Client: How does a small protein grip a surface where exposed hydrophobic side chains are bordered by charges and open loop backbone? That is the problem on this response regulator receiver protein from Desulfovibrionaceae.

The target sequence is: MSNKEISEMKLLVAEDSRPVMLVLKTYIKQLGIEPEYAESGTVAFDKLSSNKFDLAFMDVHMPEMDGREVVSRVREDGTTIPIIAMTTGDDPELLVSCLDAGYNSFLLKPIQKDELTQIIIKFHKKMN

The starting minibinder, 74 residues long, is: LPKPDRKKEREIAREMRRRLRFLLENGAPVDSGIAVFMAFKRKFGGVYLPAIVRVFADYFKEFIRRERERRRRQ

Folding the sequences together gives this model.
């Protein structure tokens, strides 16, 4: 049985807000995970293209390259990992376009610790 | 260009709304609603896709409204 511990998960967090990023970092590190970070869509794309990840959390609205463009492009390149949108929920039709681009689910901002933790646990279980 | 059969379109939308309303009323996570959307898109798509998209967008708007309300009561 080739099981990965939850602390061994490779997570990417793409968020351009530093205060939000620091809160997310705190929540994720409580699971023993050291996530990688991207502060823009361009950095997120570069990291997803160059590194293997198990799960990504990605803001929909980011400077330079929109999260939907990032996701669409990495899906075209064969990336199949779960990618979770972090969204304000103000535009339901935008969220349909996120699903079309290849996002798998959503977390509503402000991100709550319990919801973030449960989605990480969920995808950790699916890996095993 | 082929057009949707309006009777069939209404039947698809009605069944999809019924399933999504059940999920909302039972407090199901959004992943369940996404699964319904993907299943209807796969089964019917094509000329019926615009109706499927509209029904899902209405569902998601209501899902967010209910989630915001839940958070306010905490």
């Amino acid at each position: 049985m080739s099981n990965k511990e939850i602390s061994e998960m490779k997570l990417l967090v793409a968020e351009d807000s530093r205060p939000v990023m620091l809160v997310l970092k705190t929540y994720i590190k409580q699971l023993g995970i050291e996530p990688e970070y991207a502060e823009s869509g361009t950095v997120a794309f570069d990291k997803l293209s160059s590194n293997k990840f198990d799960l990504a959390f990605m803001d929909v609205h980011m400077p330079e390259m929109d999260g939907r463009e990032v996701v669409s492009r990495v899906r075209e390149d064969g990336t199949t990992i779960p990618i979770i949108a972090m969204t304000t929920g103000d535009d339901p039709e935008l969220l349909v376009s996120c699903l079309d681009a290849g996002y798998n689910s959503f977390l509503l901002k402000p991100i709550q610790k319990d919801e973030l933790t449960q989605i990480i646990i969920k995808f950790h279980k699916k890996m095993n | 260009l082929p057009k949707p059969d309006r009777k069939k379109e209404r039947e698809i939308a009605r069944e999809m709304r019924r399933r999504l309303r059940f999920l909302l009323e039972n407090g199901a996570p959004v992943d369940s609603g996404i699964a319904v959307f993907m299943a209807f898109k796969r089964k019917f798509g094509g000329v019926y896709l615009p109706a499927i998209v509209r029904v899902f967008a209405d569902y998601f708007k209501e899902f967010i409204r209910r989630e915001r309300e839940r958070r306010r009561r905490q």

Consultant: It has to cover the greasy patch while offering partners to the polar groups it takes away from water. Every structure and outcome here is a computed prediction, and none comes from an assay.

At the start, the binder's second and third helices lie across the target's L95, V96, L99, F106 and L108. Around that patch sit the target's acidic D90, D100 and E115, and its basic K122. Each variant mutates the binder and is compared with the reference, meaning the best design so far.

Client: If we swap in A57S, does the binder's predicted hold on the target change?

Consultant: Not really; it is predicted to hold about as before. In helix 3, alanine only grazes the target's P92, E93 and V96, and serine does the same. The added hydroxyl seems to fit without finding a useful partner. The starting design remains the reference.

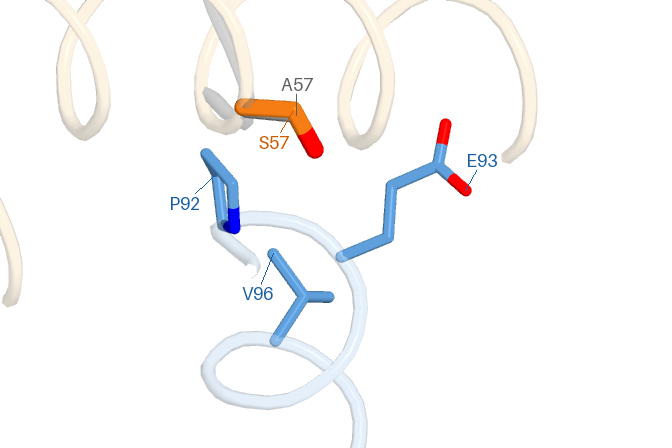
A57S beside target P92, E93 and V96, with the old side chain gray, the new one orange and target residues blue. These views use one predicted model apiece and draw its polar contacts as dashes; some don't hold up in repeat predictions, and the text doesn't count them.

Client: Is F56D predicted to bind worse than the reference?

Consultant: Yes, far worse. The binder's F56, in helix 3, rests against the target's V96 and L99, and with aspartate no reliable bound arrangement emerges. A carboxylate would probably have to shed water against hydrocarbons that offer nothing in return.

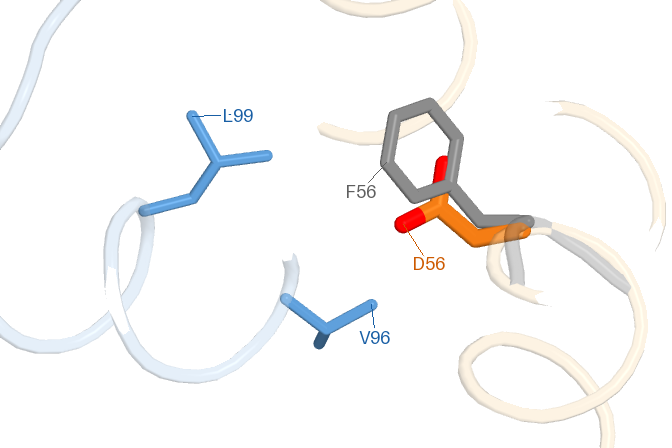
F56D laid onto the earlier design's pose, beside target V96 and L99.

Client: Does I34Y show enhanced predicted affinity over the reference?

Consultant: No, its predicted affinity is greatly diminished. From helix 2, isoleucine nestles against the target's L99, S105 and F106, where a helix meets a strand. The tyrosine variant cannot be placed with confidence. Its long, rigid ring may simply be too big for that junction.

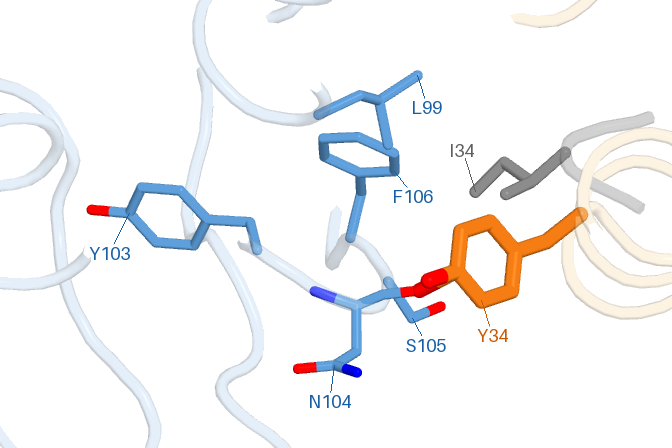
I34Y among target L99, Y103, N104, S105 and F106.

Client: With I64L, is the binder expected to hold on any differently?

Consultant: Yes, it is expected to lose much of its hold. The helix 3 isoleucine fits against the target's G89 and L108, while leucine leaves the docking uncertain. The two are equally large and similarly greasy, so the position of the branch probably matters here.

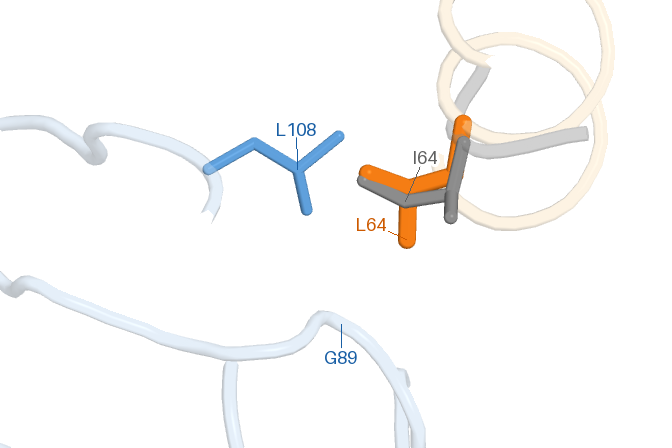
I64L next to target G89 and L108.

Client: Is R71N a worse binder than the reference in the predictions?

Consultant: Yes, much worse. The binder's R71, in helix 3, hydrogen-bonds to the backbone of target L108 and P110, lies against L108 and Q112, and forms a salt bridge with E115. Asparagine yields no dependable complex. Short and neutral, it presumably supplies neither the reach nor the charge.

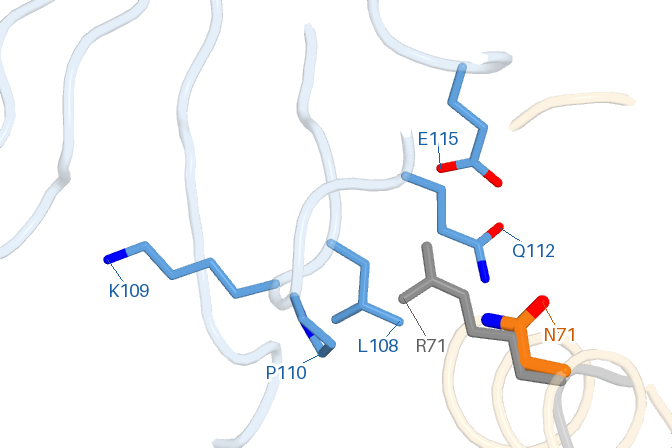
R71N laid onto the earlier design's pose, with target L108, K109, P110, Q112 and E115.

Client: Does K41H enhance the computed affinity?

Consultant: No, computed affinity falls sharply. Lysine reaches from helix 2 to make a salt bridge with the target's D100, and with histidine the binder's placement is unresolved. Histidine is shorter and mostly uncharged at neutral pH, which likely makes it a poor partner for that aspartate.

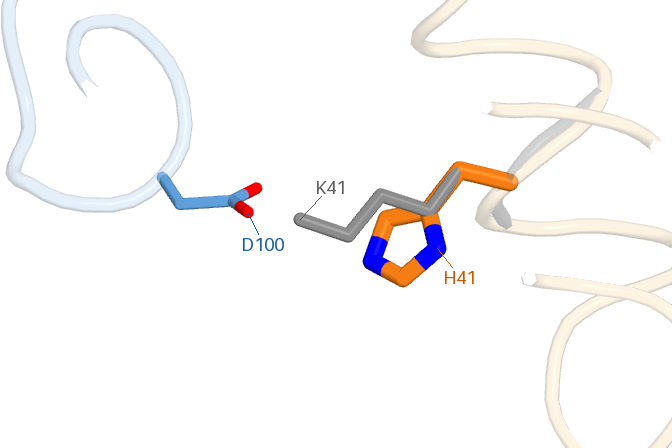
K41H laid onto the earlier design's pose, near target D100.

Client: If we put in F60L, does the modelled grip change?

Consultant: Yes, it is predicted to hold on better. Phenylalanine in helix 3 touches the target's P92, L95 and F106, whereas leucine keeps only F106. Meanwhile the binder's V30 and F63 gain contact with target F106, and its I34 loses that contact. The smaller side chain may let its neighbours settle around the target's ring. F60L is carried forward as the new reference.

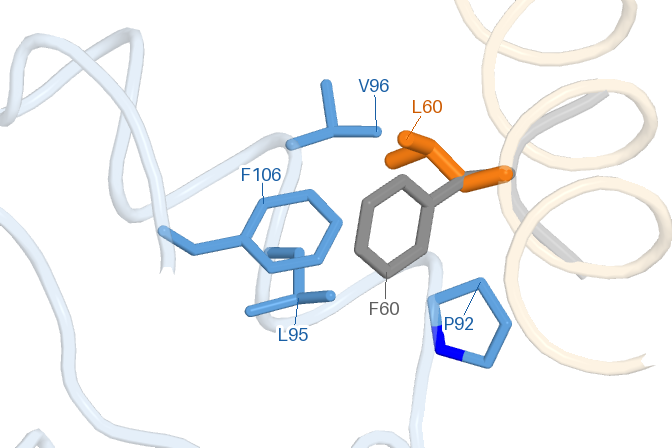
F60L with target P92, L95, V96 and F106.

Client: Is R71Q predicted to be worse at binding than this reference?

Consultant: Yes, worse. Glutamine still lies against the target's Q112 and hydrogen-bonds to E115, but arginine's salt bridge, backbone hydrogen bonds and packing against target L108 are gone. The binder's R68 also trades its salt bridge with target D90 for a hydrogen bond to the backbone of target K109. A neutral amide appears to do only part of arginine's job.

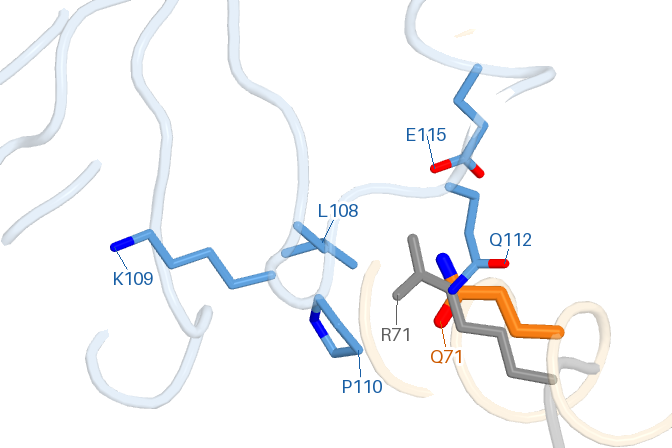
R71Q with target L108, K109, P110, Q112 and E115.

Client: Does E67D show higher modelled affinity than the reference?

Consultant: No, modelled affinity is far lower. The helix 3 glutamate leans on the target's L108, despite lying near the like charge of target E115. Aspartate makes no lasting contact, and the binder sits differently. Shortening the side chain probably sacrifices the packing while keeping the negative charge, and aspartate also suits helices less well.

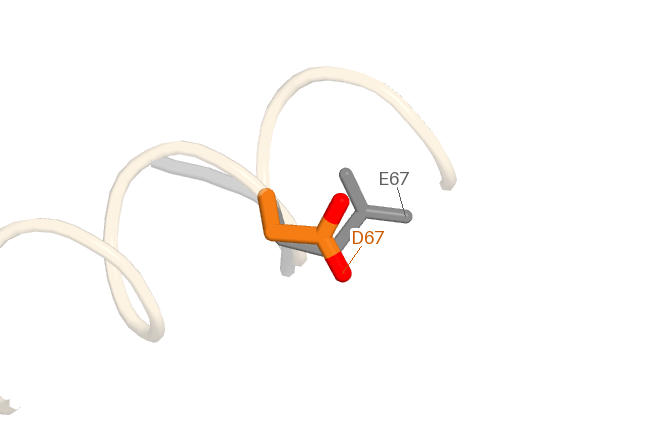
E67D with the old binder laid onto the new pose and no target residue close enough to be drawn.

Client: Would R68S alter the predicted hold?

Consultant: Yes, the predicted hold is much weaker. From helix 3, arginine hydrogen-bonds to the backbone of the target's T88 and pairs with its D90. Serine has no consistent partner on the target, apparently being too short to reach that loop.

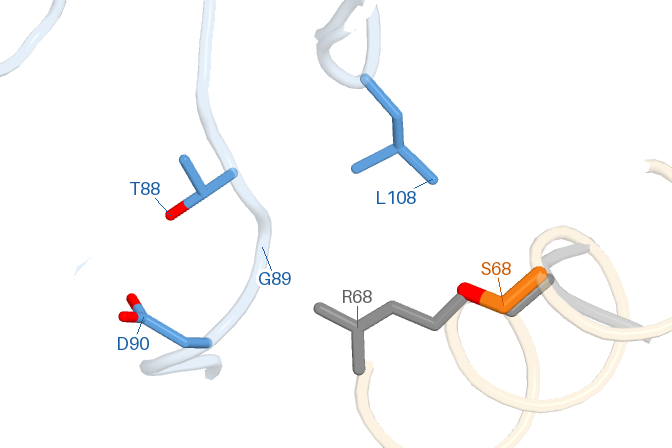
R68S near target T88, G89, D90 and L108.

Client: Is F56L expected to bind less well than the reference?

Consultant: Yes, it is predicted to be worse. Leucine keeps phenylalanine's contact with target V96 but loses L99. In helix 2, the binder's F37 also comes off target L99, and its K41 loses the salt bridge to target D100. The cost may lie in those neighbouring losses.

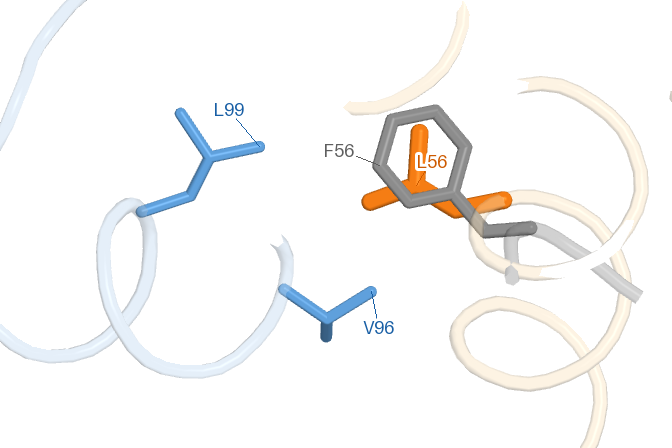
F56L beside target V96 and L99.

Client: Does F37M improve on the reference's predicted affinity?

Consultant: No, predicted affinity is diminished. In the reference, this helix 2 ring covers the target's V96 and L99. Methionine merely brushes L99, and the binder's V53 loses contact with target V96. Being hydrophobic seems insufficient if the side chain doesn't engage the surface.

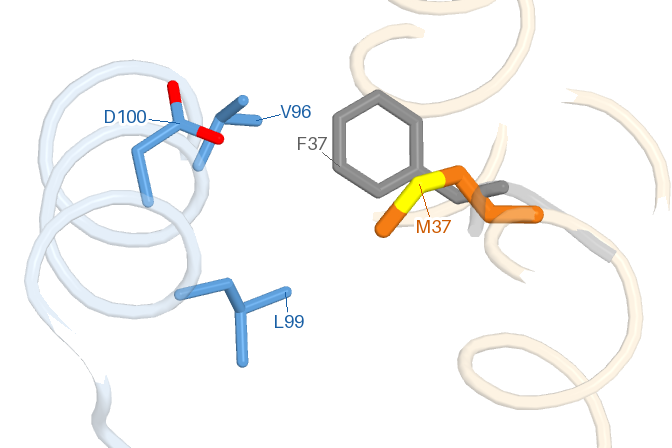
F37M with target V96, L99 and D100.

Client: If we swap in V53Q, does the modelled binder hold on any differently?

Consultant: Yes, it is predicted to hold more firmly. Valine in helix 3 touches the target's V96, and glutamine preserves that while adding a hydrogen bond to target D100. Its hydrocarbon stem and polar tip seem suited to the edge of the patch. The binder's A57 and L60 gain contact with target E93 and L95 respectively, while its F37 exchanges target L99 for D100. The reference becomes V53Q+F60L.

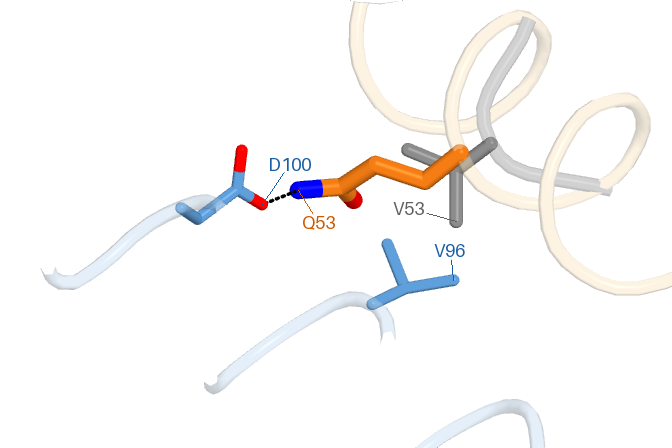
V53Q beside target V96 and D100.

Client: Is F37R computed to be worse at binding than that reference?

Consultant: No, the predictions are comparable. Phenylalanine now lies against the target's V96 and D100; arginine instead runs along L99 and forms a salt bridge with D100. However, the binder's F56, A57 and I64 lose contact with target V96, E93 and F106 respectively. The new charge pair may just offset the lost packing, and F37 stays.

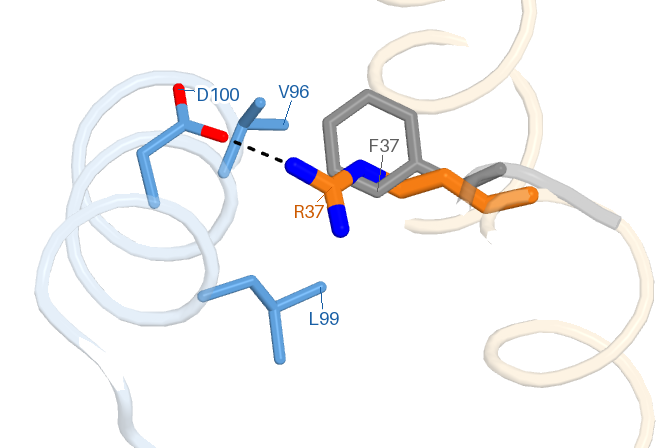
F37R with target V96, L99 and D100.

Client: Does F56M show enhanced affinity in the predictions?

Consultant: Yes, predicted affinity is enhanced. Methionine keeps target V96 and gives up phenylalanine's contact with target L99, which the binder's F37 regains. Leucine also touched only V96 yet fared worse, so direct contacts don't explain the difference. Methionine's flexible, unbranched chain may accommodate its neighbours better, although the leucine variant also lacked V53Q. The reference is now V53Q+F56M+F60L.

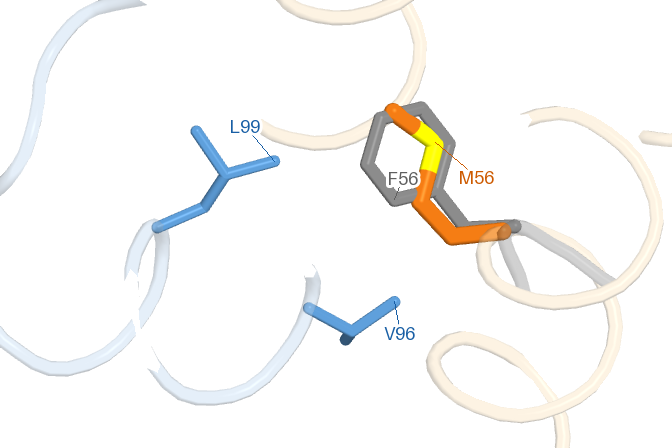
F56M beside target V96 and L99.

Client: With A57N, does the expected hold change?

Consultant: Yes, the binder is predicted to lose much of its grip. Alanine now sits snugly against the target's P92 and E93, and asparagine gives no trustworthy placement. Serine was tolerated in the starting design, so the likely limit is room for anything much larger.

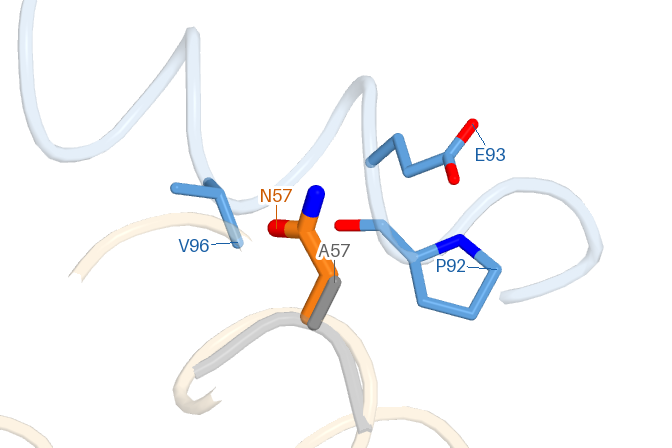
A57N laid onto the earlier design's pose, beside target P92, E93 and V96.

Client: Is R71N, made on the current reference, predicted to bind worse?

Consultant: Yes, worse, though the predicted drop is smaller than in the starting design. Asparagine keeps no stable contact, whereas arginine engages the target's L108, P110, Q112 and E115. The improvements elsewhere may cushion that loss without making up for it.

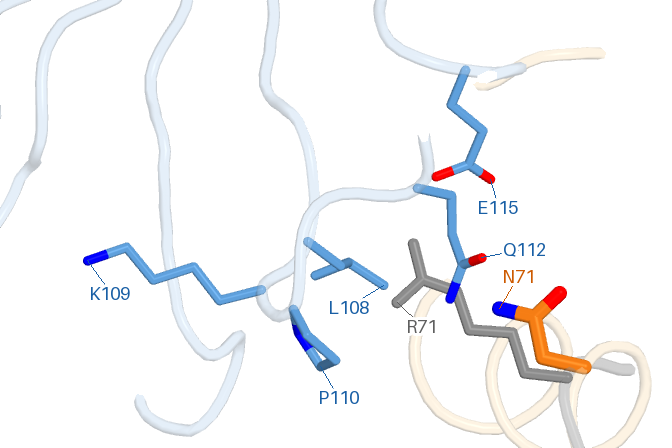
R71N with target L108, K109, P110, Q112 and E115.

Client: Which design ranks highest overall?

Consultant: V53Q+F56M+F60L, which is predicted to bind far better than the start and has a confidently modelled interface.

Its sequence is: LPKPDRKKEREIAREMRRRLRFLLENGAPVDSGIAVFMAFKRKFGGVYLPAIQRVMADYLKEFIRRERERRRRQ

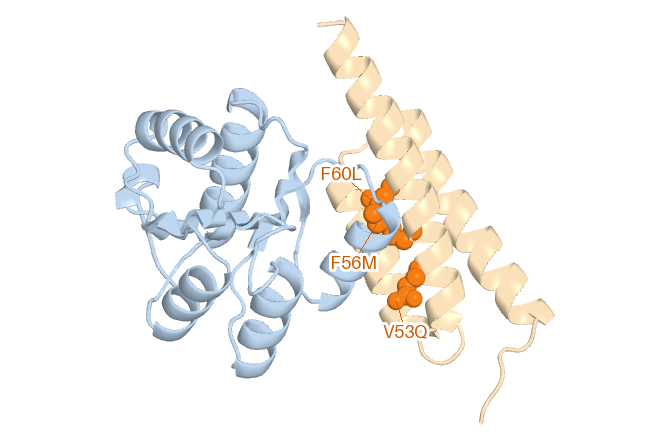
The whole final complex, with the target pale blue, the binder pale orange and the side chains that differ from the start as orange spheres.

Client: So what does this target want from a binder?

Consultant: The predictions favor a hydrophobic centre in which shape matters more than bulk. On the binder, that means isoleucine at 34 against target L99 and S105, methionine at 56 against target V96, leucine at 60 against target L95 and F106, and isoleucine at 64 against target G89, F106 and L108. Binder position 57 is best kept small. Position 37 accepts phenylalanine, or an arginine that both packs and pairs with target D100.

Around that centre, they favor long polar side chains that reach the target's acids. The binder's K41 and Q53 meet target D100, its R68 meets D90 and its R71 meets E115, with both arginines also hydrogen-bonding to the target backbone. The modelled salt bridges from binder D31 to target K122 and from binder R70 to target E115 fit this pattern of complementary charge, though no variant tests them.

The predictions argue against aspartate or leucine at binder position 56, tyrosine at 34, methionine at 37, asparagine at 57, and shorter, neutral replacements at 41, 68 and 71. Even conservative mutations need care, since I64L and E67D both carry large predicted costs.